# A minibinder at the surface of methylenetetrahydrofolate reductase

The target is methylenetetrahydrofolate reductase from Enterobacterales.

Target sequence, possibly a single domain: MPGAEKSFNYAIDLIRYCRENFREAEIRAAIYPDFHKETVSPAEERYWIKEKAVFGIREFICQFCLNSDAISYLKQTGGHDIRIVPSLFPLVNFSFIEKFTKANGIGYPSWIRKTISDPSLVSVTDEGIALTRFFIRSALSESGRLHLFTLNNPDLLKKIFSEIE

Starting binder sequence: RRRLYVNRLKPISVEDLKGFSLEEAKKKLEEHVKRARELRKEPRREERDDDDRDPDRLVLNIPSFPPLLGGVSVER

Folding the sequences together gives this model.
């Protein structure tokens, strides 16, 4: 008998259980600036932010998003007591970025395509490093905080941060 | 100085718990929370981790992002 049918069906159910059983824990939940692929509009994503806040969620980590206006739109929902933290992974595999954004309904701005010289690249380039730094600086300027996935590559992270103040 | 979040513990999602009974899923959550508690108390060399700036703060990440480090989740 599959345990998933008896397990938690939705993130909100898991959040509820954790709120009830691990009261000392602060819970960070996801939000989707280009709205979740199952969400039909930005207004619906704002609704889910409010529903998660009813359960005491005060910190949200944005799904990877290349459109700062989409993030700003969601920040308007949160008010003063909600923290919205952009997330990023190093933008060094352009083929993966295209596949990932397409699979998850994430906007891929045309100006990025016009900026990179070879969108089929799968290896670290100076262009990918520069693009990553641009988004790091943008996120820190707008939010003061960034959730960065390490990809288990400390040399890459050292290189990225070598020119960030 | 700018702050960076560095995930030391893979987030846990409903997808990670799929295929378990509710009782098994609860046990996995307890193990995850225990690990998170241990990580919050461990001294860290040369690491900048926003989650460890307050040793009394326990943070559980329940995201539904694909791809997160070590896993991929899609949630509502």
């Amino acid at each position: 008998m599959p345990g998933a049918e008896k397990s938690f069906n939705y993130a909100i159910d898991l959040i509820r259980y954790c709120r009830e059983n691990f009261r000392e824990a602060e819970i960070r939940a996801a939000i989707y600036p280009d709205f979740h692929k199952e969400t039909v509009s930005p207004a619906e994503e704002r609704y889910w932010i409010k529903e998660k806040a009813v359960f005491g969620i005060r910190e949200f980590i944005c799904q990877f998003c290349l459109n700062s206006d989409a993030i700003s739109y969601l920040k308007q929902t949160g008010g003063h007591d909600i923290r919205i933290v952009p997330s990023l992974f190093p933008l060094v595999n352009f083929s993966f970025i295209e596949k990932f954004t397409k699979a998850n309904g994430i906007g891929y701005p045309s100006w990025i395509r016009k900026t990179i010289s070879d969108p089929s690249l799968v290896s670290v380039t100076d262009e990918g490093i520069a693009l990553t730094r641009f988004f790091i600086r943008s996120a820190l300027s707008e939010s003061g905080r960034l959730h960065l996935f390490t990809l288990n590559n400390p040399d890459l992270l050292k290189k990225i941060f070598s020119e960030i103040e | 100085r700018r702050r960076l979040y560095v995930n030391r513990l893979k987030p846990i999602s409903v997808e990670d718990l799929k295929g378990f009974s509710l009782e098994e899923a609860k046990k996995k959550l307890e193990e995850h929370v225990k690990r998170a508690r241990e990580l919050r108390k461990e001294p860290r060399r040369e690491e900048r981790d926003d989650d460890d700036r307050d040793p009394d703060r326990l943070v559980l990440n329940i995201p539904s992002f694909p791809p997160l480090l070590g896993g991929v989740s899609v949630e509502r």

All structures and outcomes described here are computed predictions, and none comes from an experiment.

## The binder's strands and helix

The first step changes the binder's Gly71 to Ala and Glu75 to Asp, and the modelled interface holds steady. Neither original residue, both in the third strand, has a lasting contact. Ala71 now rests on the target's His147 and Asp75 forms a salt bridge with its Arg145, but binder Asn7 loses a hydrogen bond to His147. Gains and losses may cancel, and the starting design remains the running best.

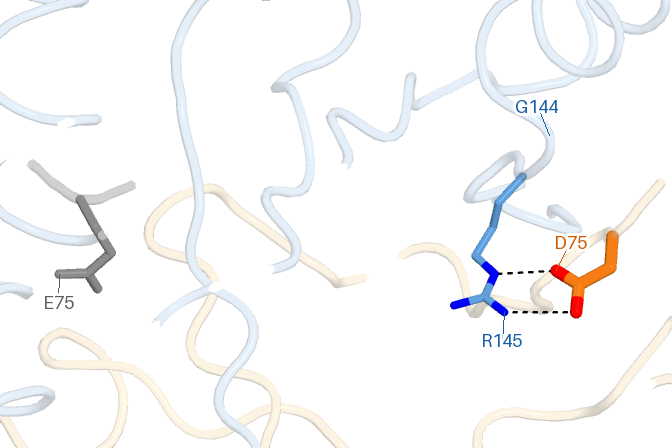
Glu75 to Asp near target Gly144 and Arg145, with the old binder laid onto the new pose, the old side chain gray, the new one orange and target residues blue. These views use one predicted model apiece and draw its polar contacts as dashes; the text follows the consensus of the predictions, so the two can differ.

With Lys26 to Leu in the helix and Asp51 to Arg in a loop, the modelled interface deteriorates. Lys26 originally lies against target Tyr17, while Asp51 has no regular partner. The variant cannot be placed reliably on the target, so its contacts offer no explanation, and it is set aside.

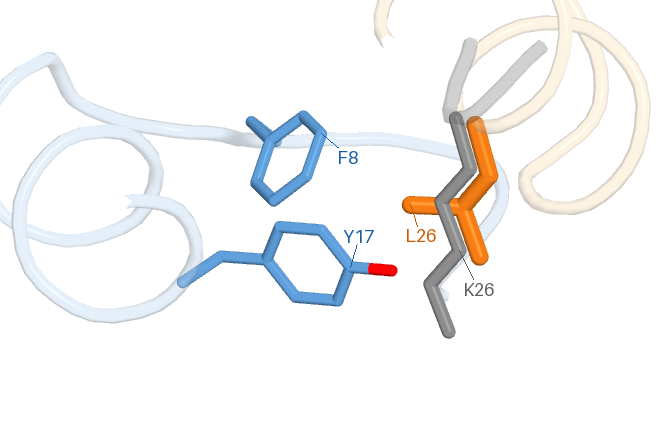
Lys26 to Leu, with target Phe8 and Tyr17.

Changing Phe20 to His and Lys26 to Tyr also makes the modelled interface deteriorate, and neither is kept. Phe20, in a loop, only grazes target Ser7, and the variant's position is again uncertain. Lysine's flexible chain and charged tip may suit the ring of target Tyr17, although the companion substitutions could be responsible in both steps.

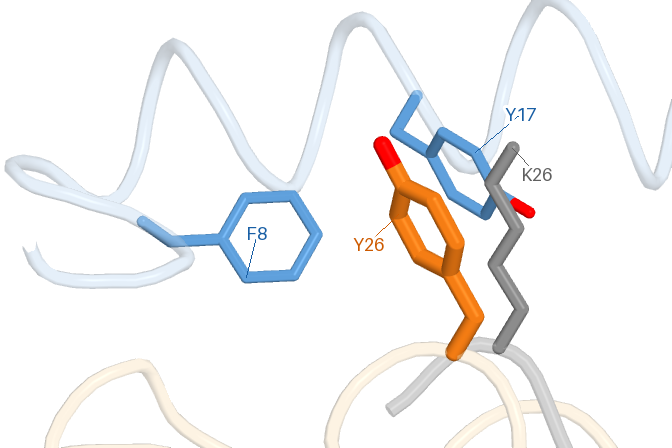
Lys26 to Tyr, with target Phe8 and Tyr17.

Arg3 to Lys and Val59 to Ile leave the modelled interface about level. Position 3, in the first strand, engages the target with neither side chain. In the second strand, Ile59 leans on target Arg28 just as valine does. Both substitutions preserve the local chemistry, and the running best stands.

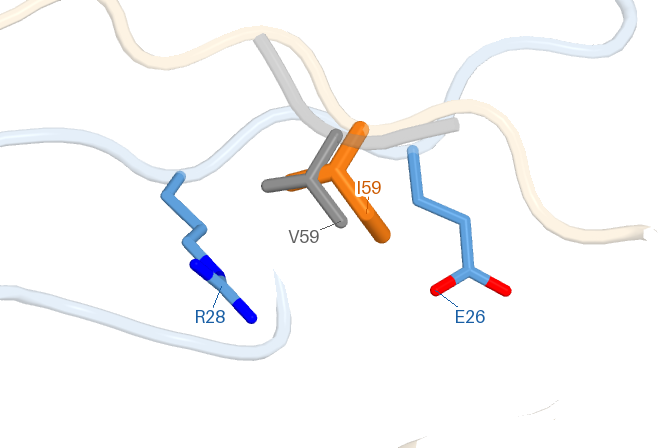
Val59 to Ile beside target Glu26 and Arg28.

When the first strand takes Leu4 to Asn and Tyr5 to Glu, the modelled interface deteriorates. Leu4 originally brushes target Phe161, and Tyr5 makes no persistent contact. Polar replacements might disturb the strand or sit poorly near that aromatic ring, but the variant has no dependable placement from which to judge. It is dropped.

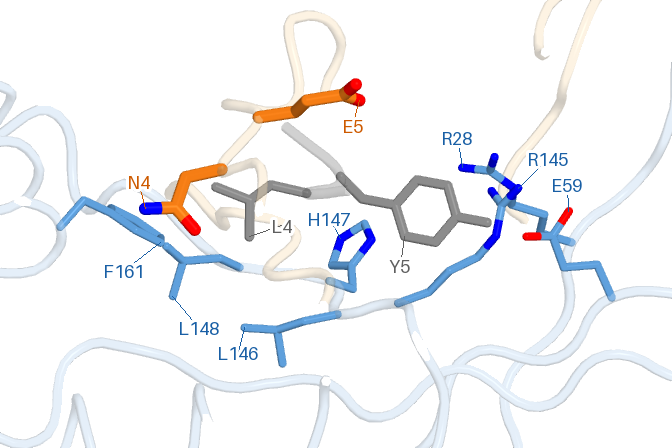
Leu4 to Asn and Tyr5 to Glu laid onto the earlier design's pose, with target residues including Leu146, His147, Leu148 and Phe161.

## Around the target's Phe161, Tyr17 and Phe8

The next step combines Arg2 to Leu with Ser73 to Thr, and the modelled interface improves. Arg2, in the N-terminal loop, only skims the target's Leu140 and Glu165, whereas Leu2 settles against its Leu140, Phe161 and Ile164. This hydrophobic patch plausibly suits leucine better than a charged side chain. In the third strand, Thr73 gains contact with target Arg145 and neighbouring Val74 with target Leu146, so either substitution may contribute. Both enter the running best.

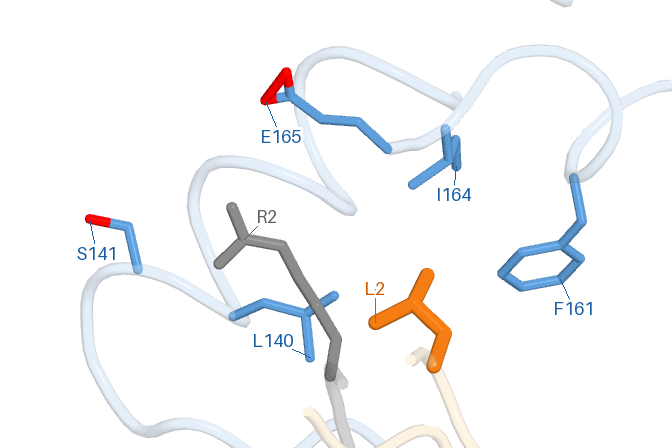
Arg2 to Leu among target Leu140, Ser141, Phe161, Ile164 and Glu165.

After Lys26 to Met and Val59 to Trp, the modelled interface deteriorates. Met26 still meets target Tyr17 and Trp59 still meets target Arg28, so the contacts do not explain the decline. The lost charge or the bulk of tryptophan could matter. Neither substitution is carried forward.

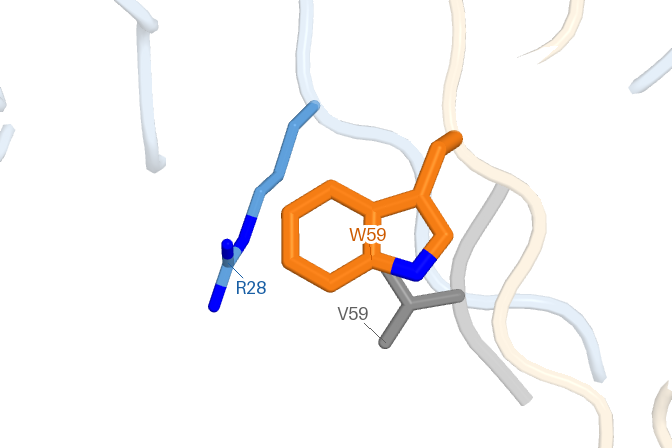
Val59 to Trp beside target Arg28, with the old binder laid onto the new pose.

Val14 to Leu and Gly71 to Ala make little difference to the modelled interface. The binder's loop residue 14 nestles among the target's Phe8, Tyr10 and Leu14 with either side chain, suggesting room for a slightly larger hydrophobic group. Ala71, like glycine, makes only glancing contacts. The running best is unchanged.

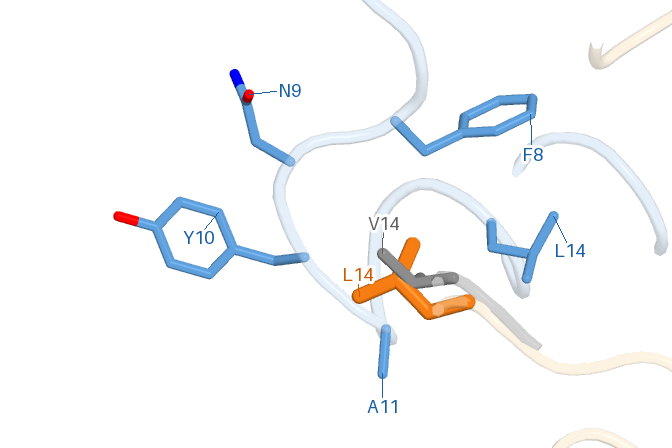
Binder Val14 to Leu, with target Phe8, Asn9, Tyr10, Ala11 and Leu14.

Pairing Leu4 to Ile with Pro63 to Ala improves the modelled interface, and both join the running best. Position 4 lies on target Phe161 before and after, and Ala63 touches the target only lightly, as proline does. Next door, however, binder Ile62 gains a backbone hydrogen bond with target Ala30. Removing proline may free the backbone to extend its strand pairing, and β-branched isoleucine may suit the first strand, but this step cannot separate the two effects.

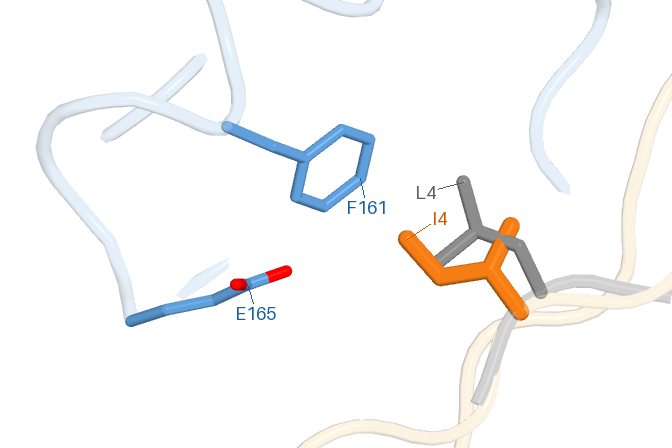
Leu4 to Ile, with target Phe161 and Glu165.

With Leu2 to Phe and Val72 to Ala, the modelled interface stays much the same. Phe2 keeps target Leu140 and reaches Gly144, but leaves Phe161, Ile164 and Glu165. Ala72 gives up valine's packing and backbone hydrogen bond with target Leu148. The contacts do not show why these losses cost so little, and the running best keeps Leu2 and Val72.

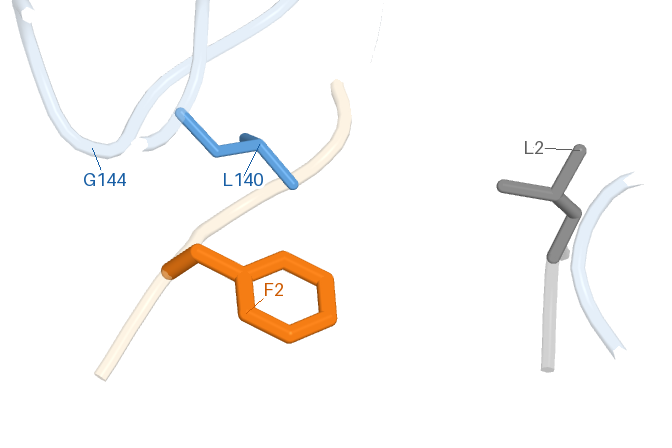
Leu2 to Phe near target Leu140 and Gly144, with the old binder laid onto the new pose.

## The paired strands and their adjoining loops

Leu58 to Phe comes together with Gly71 to Gln, and the modelled interface improves. Phe58 repeats leucine's contacts, lying against the target's Glu24 and Ala25 and pairing with the backbone of its Glu26. Where Gly71 hardly reaches the target, Gln71 hydrogen-bonds to its His147 and rests against both His147 and Phe149. A long side chain with an amide tip seems well matched to these rings, especially as the steps with alanine bring no gain. Phe58 may also contribute, and both pass into the running best.

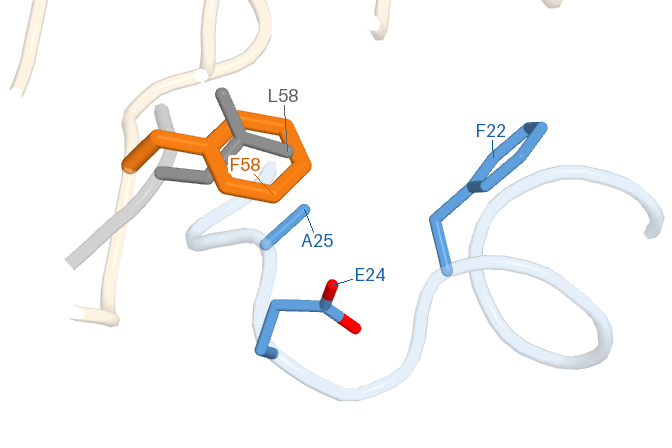
Leu58 to Phe, with target Phe22, Glu24 and Ala25.

In the second strand, Val59 to Ile and Asn61 to Asp leave the modelled interface essentially unchanged. Ile59 touches target Glu26 as well as Arg28, and Asp61 trades contact with target Ile61 for a salt bridge with Arg28. The cost of stripping water from the charges may offset their attraction, and binder Asn7 also loses its hydrogen bond. Neither substitution is retained.

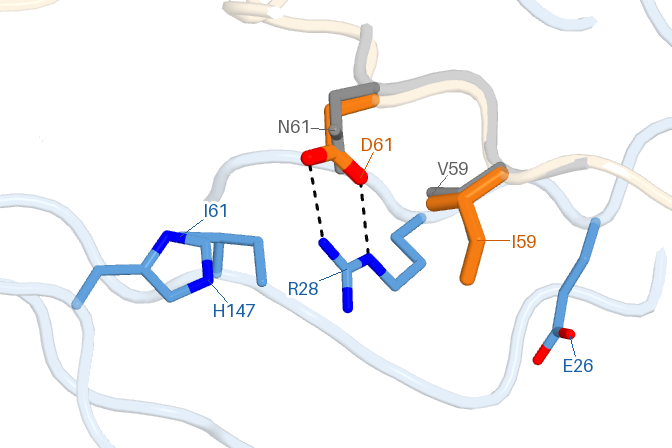
Asn61 to Asp and Val59 to Ile, with target Glu26, Arg28, Ile61 and His147.

Val59 to Ile returns alongside Ser64 to Glu, and the modelled interface again holds level. Ile59 stays on target Arg28. Glu64 preserves the loop's backbone hydrogen bond to target Tyr32, lies against Tyr32 and Ala11, and bonds to the backbone of Ala11. Its binder neighbours Ala63 and Phe65 lose some packing, which may balance the gain. The running best stands.

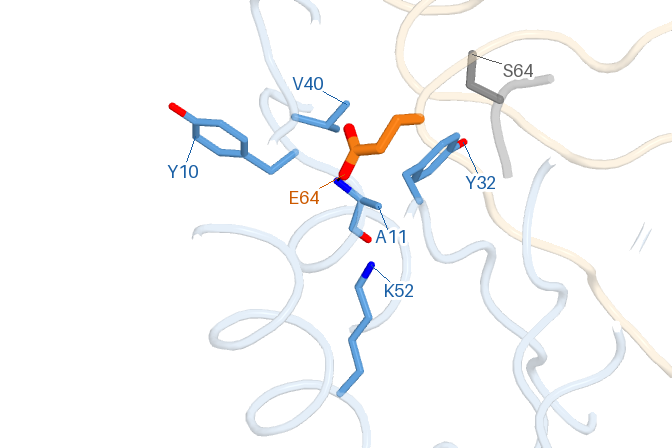
Ser64 to Glu, with target Tyr10, Ala11, Tyr32, Val40 and Lys52.

Two loop substitutions, Asn7 to Val and Gly70 to Pro, cause the modelled interface to deteriorate and are discarded. Asn7 hydrogen-bonds to target His147 and the Gly70 backbone to target Thr150, while neither replacement holds a contact. Proline lacks a backbone NH and cannot adopt many of glycine's conformations. It is the likelier cause, since other steps lose the Asn7 bond without a decline, though valine is not tested alone.

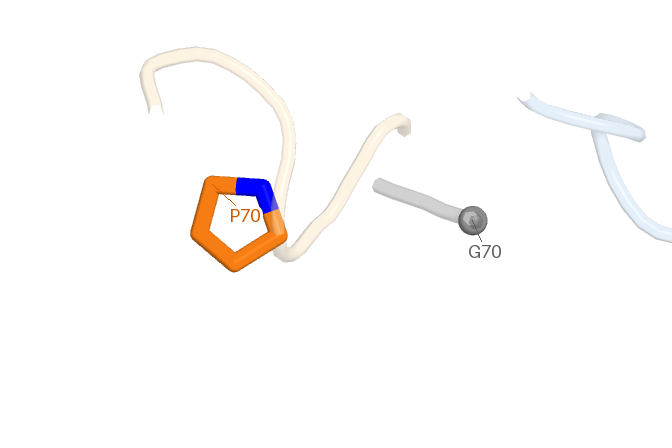
Gly70 to Pro, with the old binder laid onto the new pose and no target residue near enough to draw.

Combining Asn61 to Asp with Ser64 to Glu yields a modelled interface on a par with the running best, which stays in place. Asp61 again leaves target Ile61 to pair with Arg28, and Glu64 spreads over the target's Tyr10, Ala11, Tyr32 and Val40. Binder Asn7, Val14 and Ala63 lose contacts, suggesting that interactions are redistributed without net benefit.

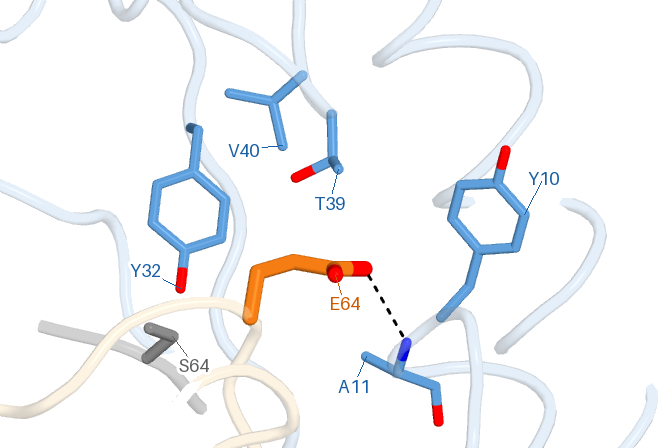
Ser64 to Glu, with target Tyr10, Ala11, Tyr32, Thr39 and Val40.

With Arg57 to Ile and Leu60 to Tyr, the modelled interface deteriorates sharply. In the running best, Leu60 sits against the target's Cys18 and Ala25 and pairs with the backbone of its Glu26 and Arg28. In the variant, Ile57 takes over those backbone bonds from a formerly peripheral position, while Tyr60 merely grazes target Ala30 and Tyr32. The strand appears to slip out of register, perhaps because tyrosine is too large for leucine's site or because isoleucine competes for it. Both are rejected.

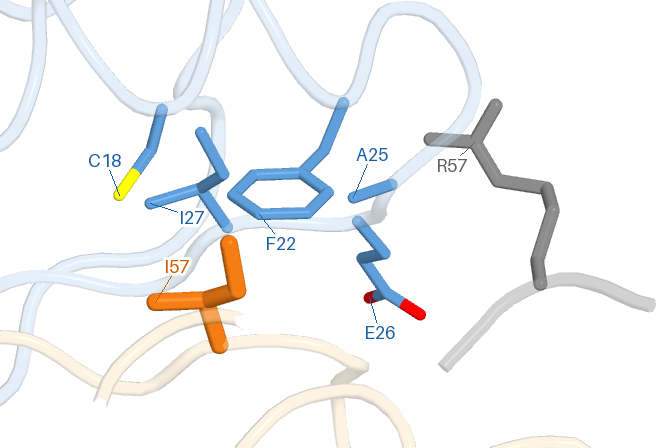
Arg57 to Ile among target Cys18, Phe22, Ala25, Glu26 and Ile27, with the old binder laid onto the new pose.

Val74 to Asn and Glu75 to Ser, in the third strand, leave the modelled interface neither clearly better nor worse. Val74 lies among the target's Leu140, Leu146, Leu148 and Phe161, and Glu75 forms a salt bridge with its Arg145. Neither replacement keeps a stable contact. The binder shifts and its Leu2 finds new partners, but the contacts do not fully explain this tolerance. The running best is retained.

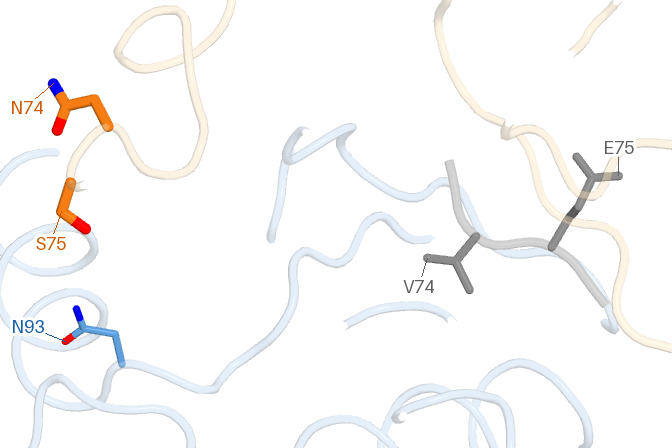
Val74 to Asn and Glu75 to Ser, with target Asn93 and the old binder laid onto the new pose.

## The interface as a whole

The best design overall carries Arg2 to Leu, Leu4 to Ile, Leu58 to Phe, Pro63 to Ala, Gly71 to Gln and Ser73 to Thr. Its modelled interface improves greatly on the starting one and is predicted with confidence.

Final binder sequence: RLRIYVNRLKPISVEDLKGFSLEEAKKKLEEHVKRARELRKEPRREERDDDDRDPDRFVLNIASFPPLLGQVTVER

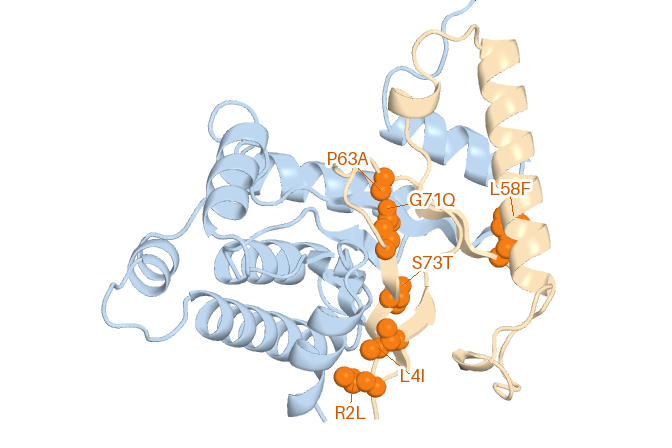
The final complex, with the target pale blue, the binder pale orange and the side chains that differ from the start as orange spheres.

The predictions favor a binder that pairs with the target's backbone in two places. Binder Phe58, Leu60 and Ile62 follow target Glu26 through Ala30, while binder residues 69 to 76 follow target Gly144 through Leu151. The favored arrangement keeps leucine at 60 and glycine at 70, with alanine replacing proline at 63.

Around these strands, the models favor hydrophobic side chains at binder positions 2 and 4 for the target's Leu140, Phe161 and Ile164 patch. Binder Val14, Leu17, Leu22, Leu29 and Val33 cover the target surface from Phe8 to Phe22, and binder Phe65 and Leu68 meet the aromatic residues around target Phe149. Glutamine at 71 appears to suit target His147, threonine at 73 target Arg145, and lysine at 26 target Tyr17. Because the substitutions come in pairs, each individual preference remains an inference.

The predictions argue against polar replacements at both 4 and 5, uncharged hydrophobic residues at 26, proline at 70 and, most strongly, isoleucine at 57 together with tyrosine at 60. Newly introduced acidic side chains bring no net gain, even where they form salt bridges. What the models favor most is close packing around strands that stay in register.